Substitutions in a nanobody against an ArnR1-like winged helix-turn-helix protein

The nanobody covered a mostly helical, largely hydrophobic surface with polar margins on its target, an ArnR1-like winged helix-turn-helix domain-containing protein from Methanosarcinales. Nothing was measured experimentally; all structures and binding effects were computed predictions.

Target sequence: MGNMRRGKLEIIVDILNVVRKSDATKTAIVYNANLNFNRANQYLIMMMCIGLVEKDINKYSITDLGSEYLHKINDVNMMFSLENNSF

Starting binder: QVQLQESGGGLVQPGGSLTLSCAASGYLRNILAVGWFRQAPGKENEGVAAINIRTGRTTYADSVKGRFTISRDNAKDTVYLRMNSLKPEDTAIYYCASLEAGSPFLFGLKYWGQGTQVTVSS

The predicted pose of the binder on its target:
């Protein structure tokens, strides 16, 4: 059903959740998304490349596309996990 | 299944240049981006450069910006990394990988080739 362990998708979602809350340095992303610097560099370069995040000087922010993507993923997660607990 | 094959590595002196190729075979319909990654001894992989297959936009690591250029050919099956002004710290095995759409809203890095060695030594 859902992904029971952190895979490649969960890393992307974790990064988006960090930068959605506030613009974040790479260091803040590493700590708050539980990554290392090399892993963060790998995902951030691809995420910027496809337009999920953007960088200004040394901070990363979520884009409109990134927000839409995260919203749709959260909607799917709510269907299978938290929605049942709310009833 | 998609296979990626890196080529173009070698031994160069500091200040030299190389061009790496990433050739893909198989089903590429859902490729969003292709990236180059490198692994030096005792380190984990890190991202070097990426190109958006749909738009052609490029992204670079700060350590290579201005020195490396990623590009693709018109057929979309080969991505290139032109590396100028090479430094000893660029010594690594270089891999290419694709970012693919899985289900409608899922992305992930896929397809690491065997890599190509780049050695920059004085």
């Amino acid at each position: 059903m859902g992904n029971m362990r952190r895979g490649k998708l969960e890393i992307i979602v974790d990064i988006l959740n960090v930068v959605r809350k506030s613009d974040a340095t790479k260091t803040a992303i590493v700590y708050n998304a539980n990554l290392n610097f090399n892993r963060a560099n790998q995902y951030l370069i691809m995420m910027m490349c496809i337009g999920l995040v953007e960088k200004d000087i040394n901070k990363y922010s979520i884009t409109d596309l990134g927000s839409e993507y995260l919203h749709k993923i959260n909607d799917v997660n709510m269907m299978f996990s938290l929605e049942n607990n709310s009833f | 299944q998609v296979q990626l094959q890196e080529s173009g590595g070698g031994l160069v002196q500091p200040g030299g240049s190389l061009t790496l190729s990433c050739a893909a075979s198989g089903y590429l319909r859902n490729i969003l981006a292709v990236g180059w990654f490198r692994q030096a001894p005792g380190k984990e992989n890190e991202g070097v450069a990426a190109i958006n297959i749909r738009t052609g936009r490029t992204t670079y690591a700060d350590s290579v910006k201005g020195r490396f250029t990623i590009s693709r050919d018109n057929a979309k099956d080969t991505v290139y990394l032109r590396m100028n002004s090479l430094k000893p710290e660029d010594t690594a095995i270089y891999y290419c990988a694709s970012l693919e759409a899985g289900s409608p809203f899922l992305f992930g890095l896929k397809y690491w080739g065997q890599g190509t060695q780049v050695t920059v030594s004085s």

Residues were numbered sequentially along each chain, not by an antibody scheme. All substitutions were in the binder, and each mutant was built from and compared with the best design so far.

(1) A33P replaced a CDR1 alanine that grazed target M46, C49 and I50. For binding the target, it was predicted to make the nanobody far inferior to the starting design. No reliable pose emerged. Proline, rigid and lacking an amide hydrogen, may have distorted the backbone.

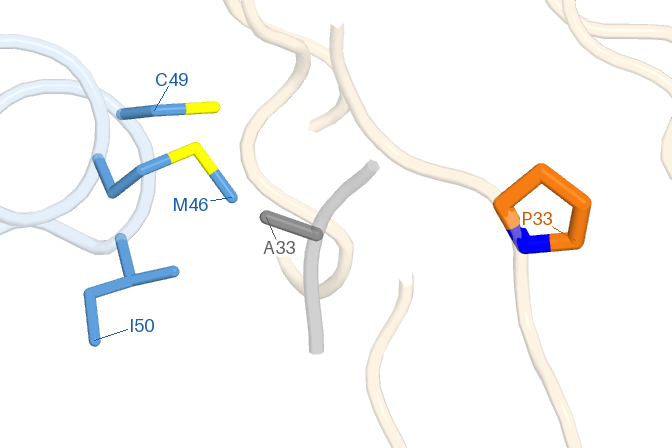
A33P laid onto the earlier pose, with the old side chain gray, the new one orange and target M46, C49 and I50 blue. Dashes in these pictures mark polar contacts in a single prediction; the text goes by what most predictions agree on, which may be fewer bonds.

(2) L109V shortened a CDR3 leucine that rested on target M46. After this substitution, the binder was expected to bind more loosely. It could not be placed with confidence, but valine perhaps lacked the reach to cover the methionine.

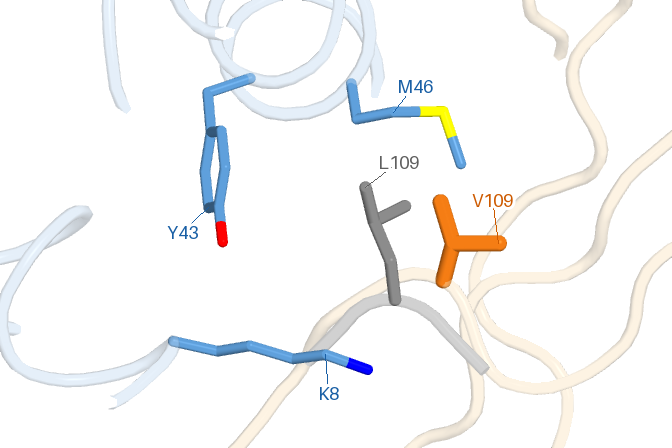
L109V with target K8, Y43 and M46.

(3) F107L removed a CDR3 aromatic ring lying against target I12, I50 and Y69. Our model suggested that it enhanced recognition, and it was kept. Leucine retained target I12 and Y69 while giving up I50; a smaller, more flexible hydrophobic group may have fitted this site more comfortably.

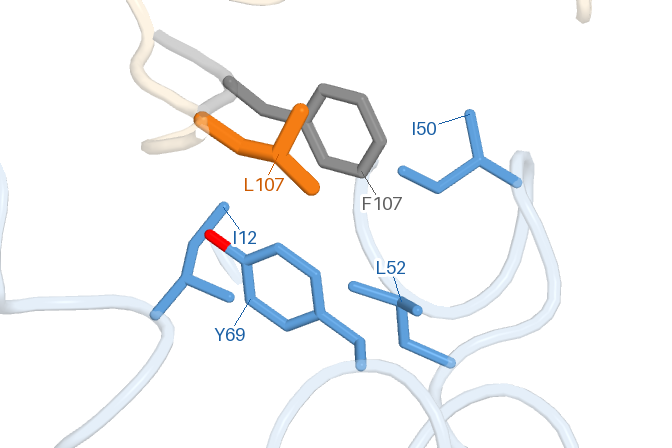
F107L with target I12, I50, L52 and Y69.

(4) L99I altered a CDR3 leucine that contacted target M46 and I50. In predicted binding, the mutant was inferior to the best design so far. Isoleucine held only M46, and binder E44 lost a hydrogen bond to target N41, although binder P104 gained contact with target Y69. Branching nearer the backbone probably kept the side chain from spanning both partners.

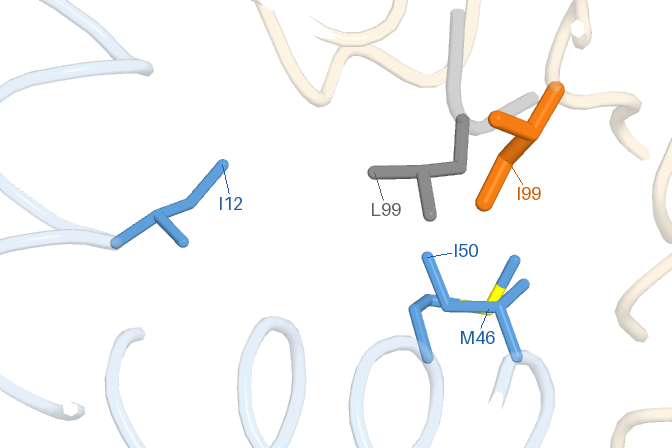
L99I with target I12, M46 and I50.

(5) N52F replaced a CDR2 asparagine in light contact with target C49 and I50. Afterwards, the binder was expected to bind far more loosely. Its pose was uncertain, so crowding by the large ring remained only a possible explanation.

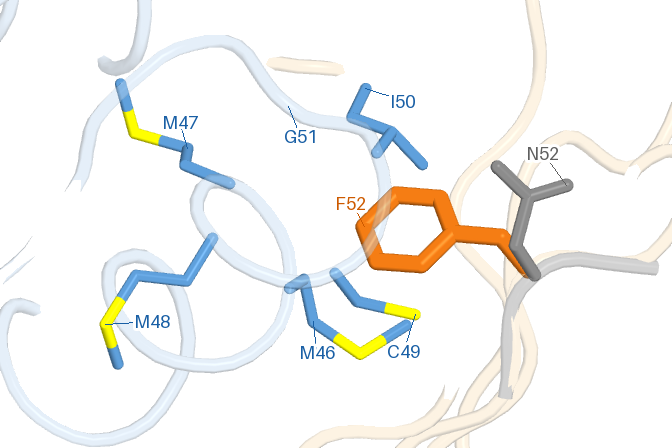
N52F laid onto the earlier pose, with target M46 through G51.

(6) V34I enlarged a CDR1 valine that skimmed target M46. The model indicated improved recognition, and the substitution was carried forward. Isoleucine touched M46 just as lightly, so the contacts did not explain the gain.

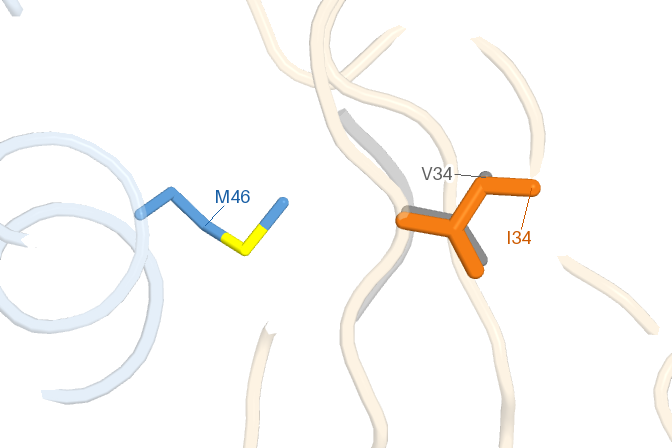
V34I with target M46.

(7) A101R replaced a CDR3 alanine that had no lasting contact with the target. Predicted binding was on par with the best design so far, and alanine stayed. Arginine found no steady partner either and presumably faced solvent.

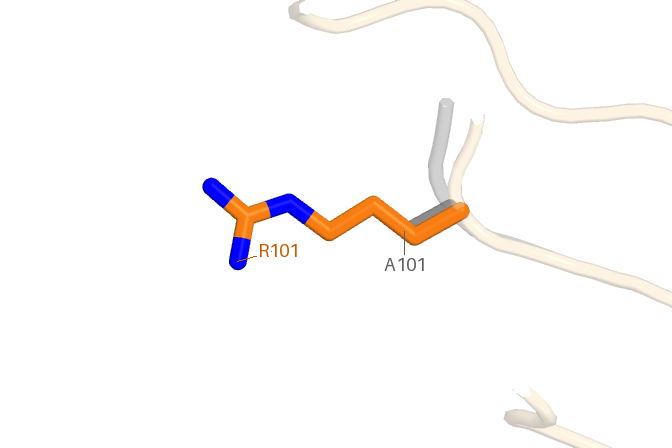
A101R, with no target residue near enough to draw.

(8) N52D and L109S were made together. Binder N52 had grazed target C49 and I50, while L109 lay against target Q42, Y43 and M46, with a backbone hydrogen bond to Y43. With both changes, much looser binding was predicted. Aspartate kept the light contacts, but serine made no steady ones. Binder T59 lost target I45, and binder F105 and L107 lost backbone hydrogen bonds to target Y69, though L107 gained target K8. Losing the leucine's hydrophobic surface was a plausible cause, but this mutant alone could not separate the substitutions.

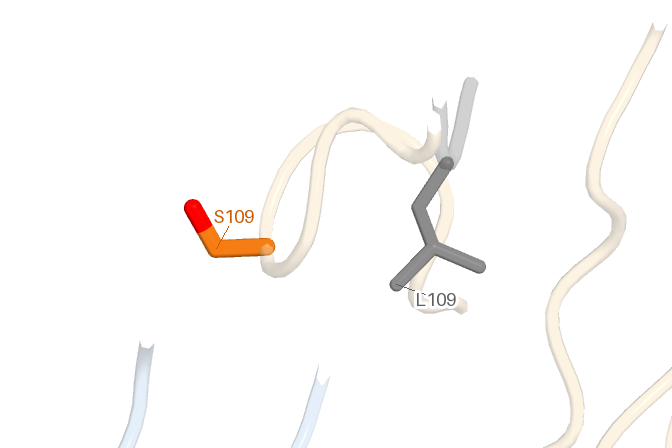
L109S, with the old binder laid onto the new pose and no target residue near enough to draw.

(9) G102V and G108E replaced two CDR3 glycines, the first without a steady partner and the second brushing target I12 and Y43. Our model suggested that the pair enhanced recognition, and both were kept. Valine made no lasting contact, glutamate lightly touched target K8, and binder L107 lost its backbone hydrogen bond to target Y69. Attraction to the lysine or a stiffer loop may have helped, but neither substitution could be credited alone.

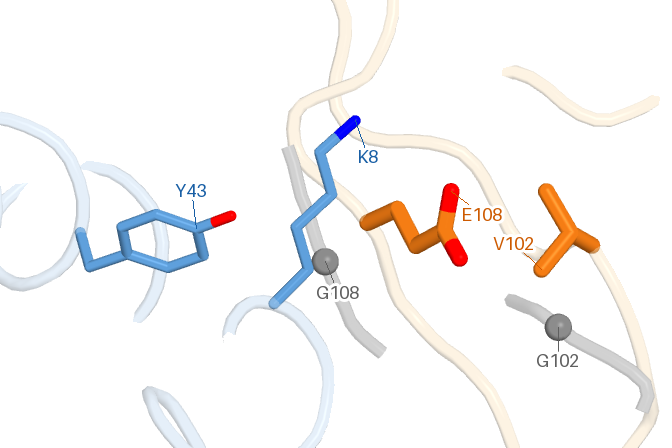
G102V and G108E with target K8 and Y43.

(10) R57W replaced a CDR2 arginine that skimmed target M48, C49 and G51. It made the binder inferior in computed binding. Tryptophan merely grazed C49, apparently trading a charged, well-solvated group for a ring with little to bury against.

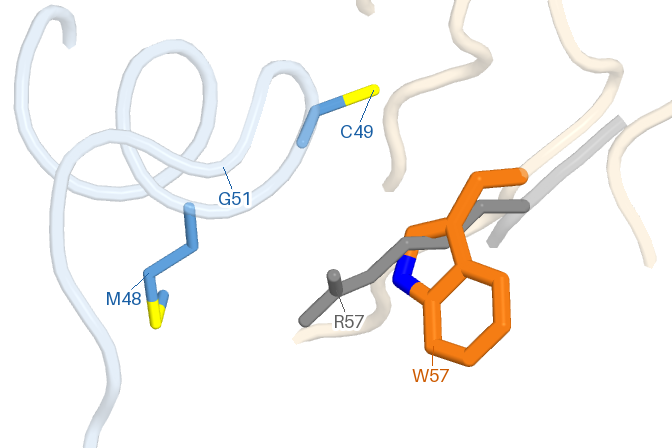
R57W with target M48, C49 and G51.

(11) G35A and L107V changed a CDR1 glycine that brushed target M46 and the leucine seated on target I12 and Y69. After these substitutions, the binder was expected to hold far more loosely. Alanine had no steady contact, and valine met target I50 instead. In the binder framework, F37 lost target M46 and N45 lost contacts with target N38 and Q42, while E44 gained N38. Valine may have been too short, or the added methyl may have disturbed its neighbours.

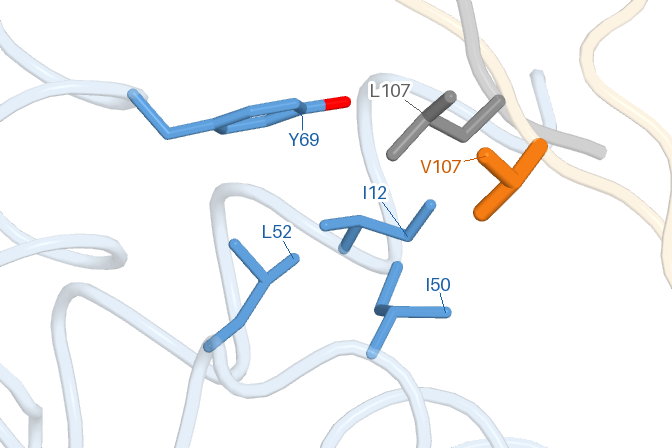
L107V with target I12, I50, L52 and Y69.

(12) L107W exchanged the same leucine, on target I12 and Y69, for tryptophan. The model suggested that this greatly hindered recognition. The ring touched target I12, M47, I50 and L52 but left Y69. Binder A50 gained target M46, whereas binder N45 lost contacts with target N38 and Q42. Accommodating the bulk seemingly came at the framework's expense.

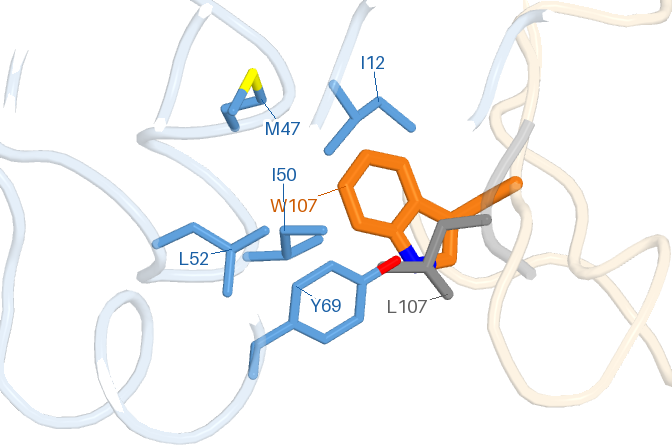
L107W with target I12, M47, I50, L52 and Y69.

(13) N52D alone changed the CDR2 asparagine, which now formed a hydrogen bond to the backbone of target C49. In predicted binding, the mutant was superior and became the best design so far. Aspartate lost that bond and only grazed target C49 and I50, leaving the gain unexplained by contacts. The result pointed to L109S as the harmful change in mutant 8, although the backgrounds differed.

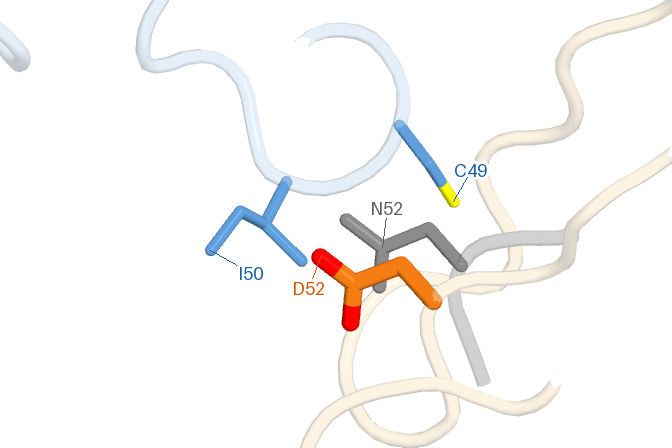
N52D with target C49 and I50.

(14) F105Y added a hydroxyl to a CDR3 ring resting on target I73 and V76. The binder was then expected to bind as before, and the change was not kept. Tyrosine retained both partners and added target K72, while binder L32 met target I50. The extra contacts presumably contributed little.

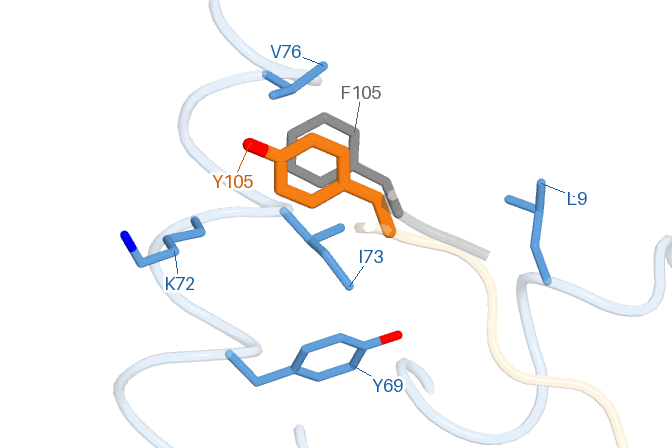
F105Y with target L9, Y69, K72, I73 and V76.

(15) L107M put an unbranched side chain in place of the leucine contacting target I12 and Y69. Our model suggested essentially unchanged recognition, so leucine stayed. Methionine kept both contacts and added target I50, while binder N45 lost its packing against target Q42. Similar size and hydrophobicity probably made the two interchangeable.

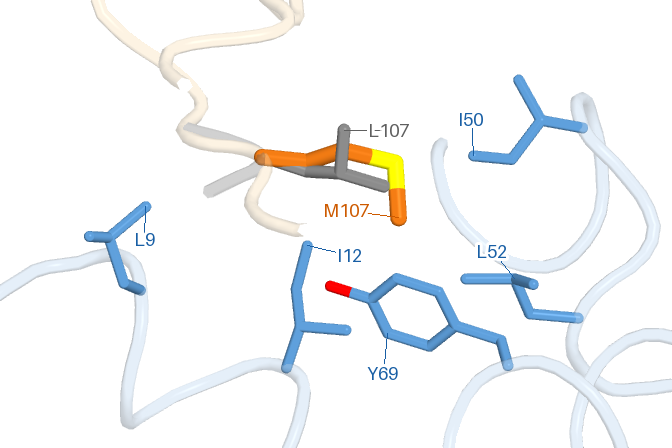
L107M with target L9, I12, I50, L52 and Y69.

(16) F105V replaced the ring on target I73 and V76 with a small branched group. Computed binding was level with the best design so far, which was retained. Valine kept I73, lost V76 and gained a backbone hydrogen bond to target Y69, suggesting that an aromatic ring was dispensable here.

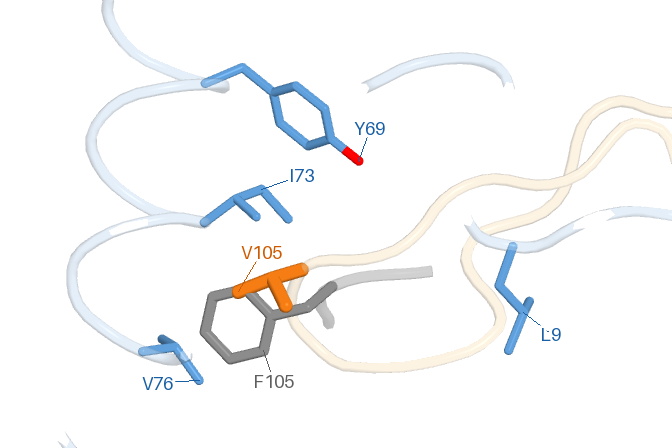
F105V with target L9, Y69, I73 and V76.

(17) L107N introduced an amide where leucine met target I12 and Y69. Looser binding was predicted to follow. Asparagine formed a hydrogen bond to Y69, which apparently did not repay the lost hydrophobic packing, despite the residues' similar size.

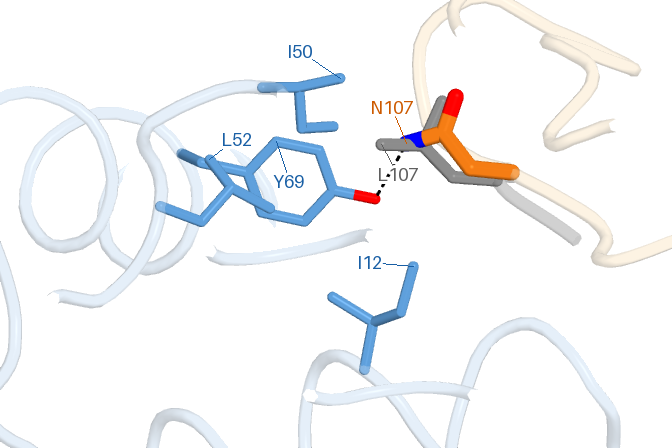
L107N with target I12, I50, L52 and Y69.

(18) L99N made the same exchange at the leucine spanning target M46 and I50. The model indicated severely hindered recognition. Asparagine only brushed target C49 and I50, and the binder moved. Its F37 slid from target Q42 and M46 to C49, its E44 lost a salt bridge to target K26, and its D52 approached the like-charged target E54. A new backbone hydrogen bond between binder G47 and target Q42 seemingly could not offset the loss of a central hydrophobic anchor.

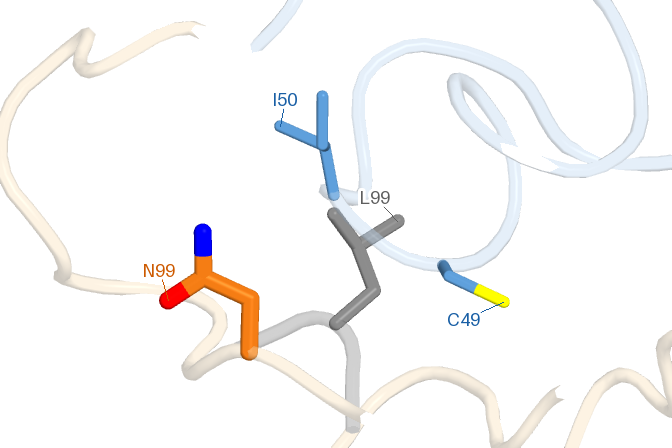
L99N, with the old binder laid onto the new pose, beside target C49 and I50.

(19) A97L and F105G changed a CDR3 alanine that grazed target M46 and the ring on target I73 and V76. Together they made the binder inferior in predicted binding. Leucine settled against M46, while glycine only skimmed target E10, Y69, I73 and V76. The binder repositioned, and its N45 lost a hydrogen bond to target Q42, while its L106 and E108 left target L9 and K8, respectively. Either the added bulk or the missing side chain could have been responsible.

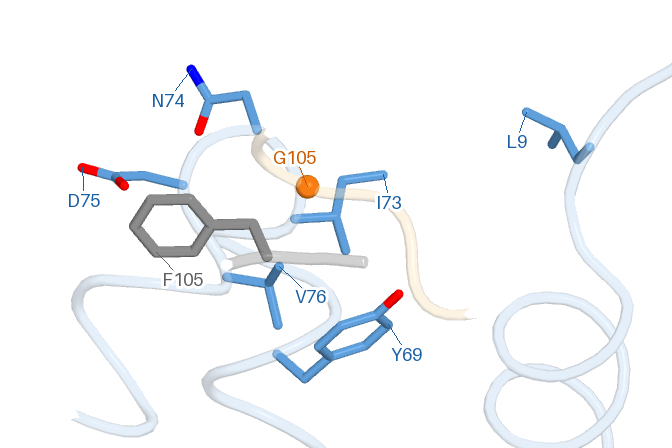
F105G with target L9, Y69 and I73 through V76.

The best design overall was mutant 13, carrying V34I, N52D, G102V, F107L and G108E. It was predicted to bind far better than the starting design, with a confidently modelled interface.

Final binder: QVQLQESGGGLVQPGGSLTLSCAASGYLRNILAIGWFRQAPGKENEGVAAIDIRTGRTTYADSVKGRFTISRDNAKDTVYLRMNSLKPEDTAIYYCASLEAVSPFLLELKYWGQGTQVTVSS

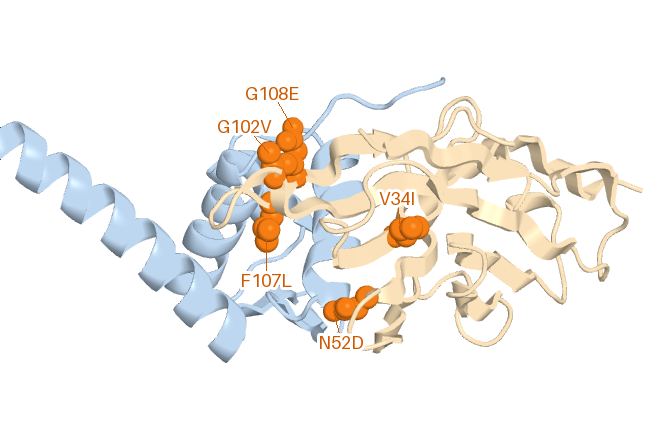
The final complex, with the target pale blue, the binder pale orange and side chains differing from the start as orange spheres.

The predictions favored an interface carried by CDR3 leucines: L99 on target M46 and I50, L109 on target Q42, Y43 and M46, and L107 on target I12 and Y69. Position 107 preferred a medium, flexible hydrophobic side chain, leucine or methionine. Position 105, beside target I73, accepted phenylalanine, tyrosine or valine. Binder F37, A50 and T59 covered more of the helix from target Q42 to C49, while binder E44 and N45 supplied polar contacts among target K26, N38, N41 and Q42. Binder I34, D52 and the V102/E108 pair were also favored, for less certain reasons.

The predictions disfavored beta-branched or polar replacements for the three leucines, although L107V and L109S were seen only alongside other substitutions. They also argued against proline at binder position 33 and the aromatic rings tried at 52, 57 and 107. Extra local contact brought no predicted benefit when the framework's hold on the target was lost in exchange.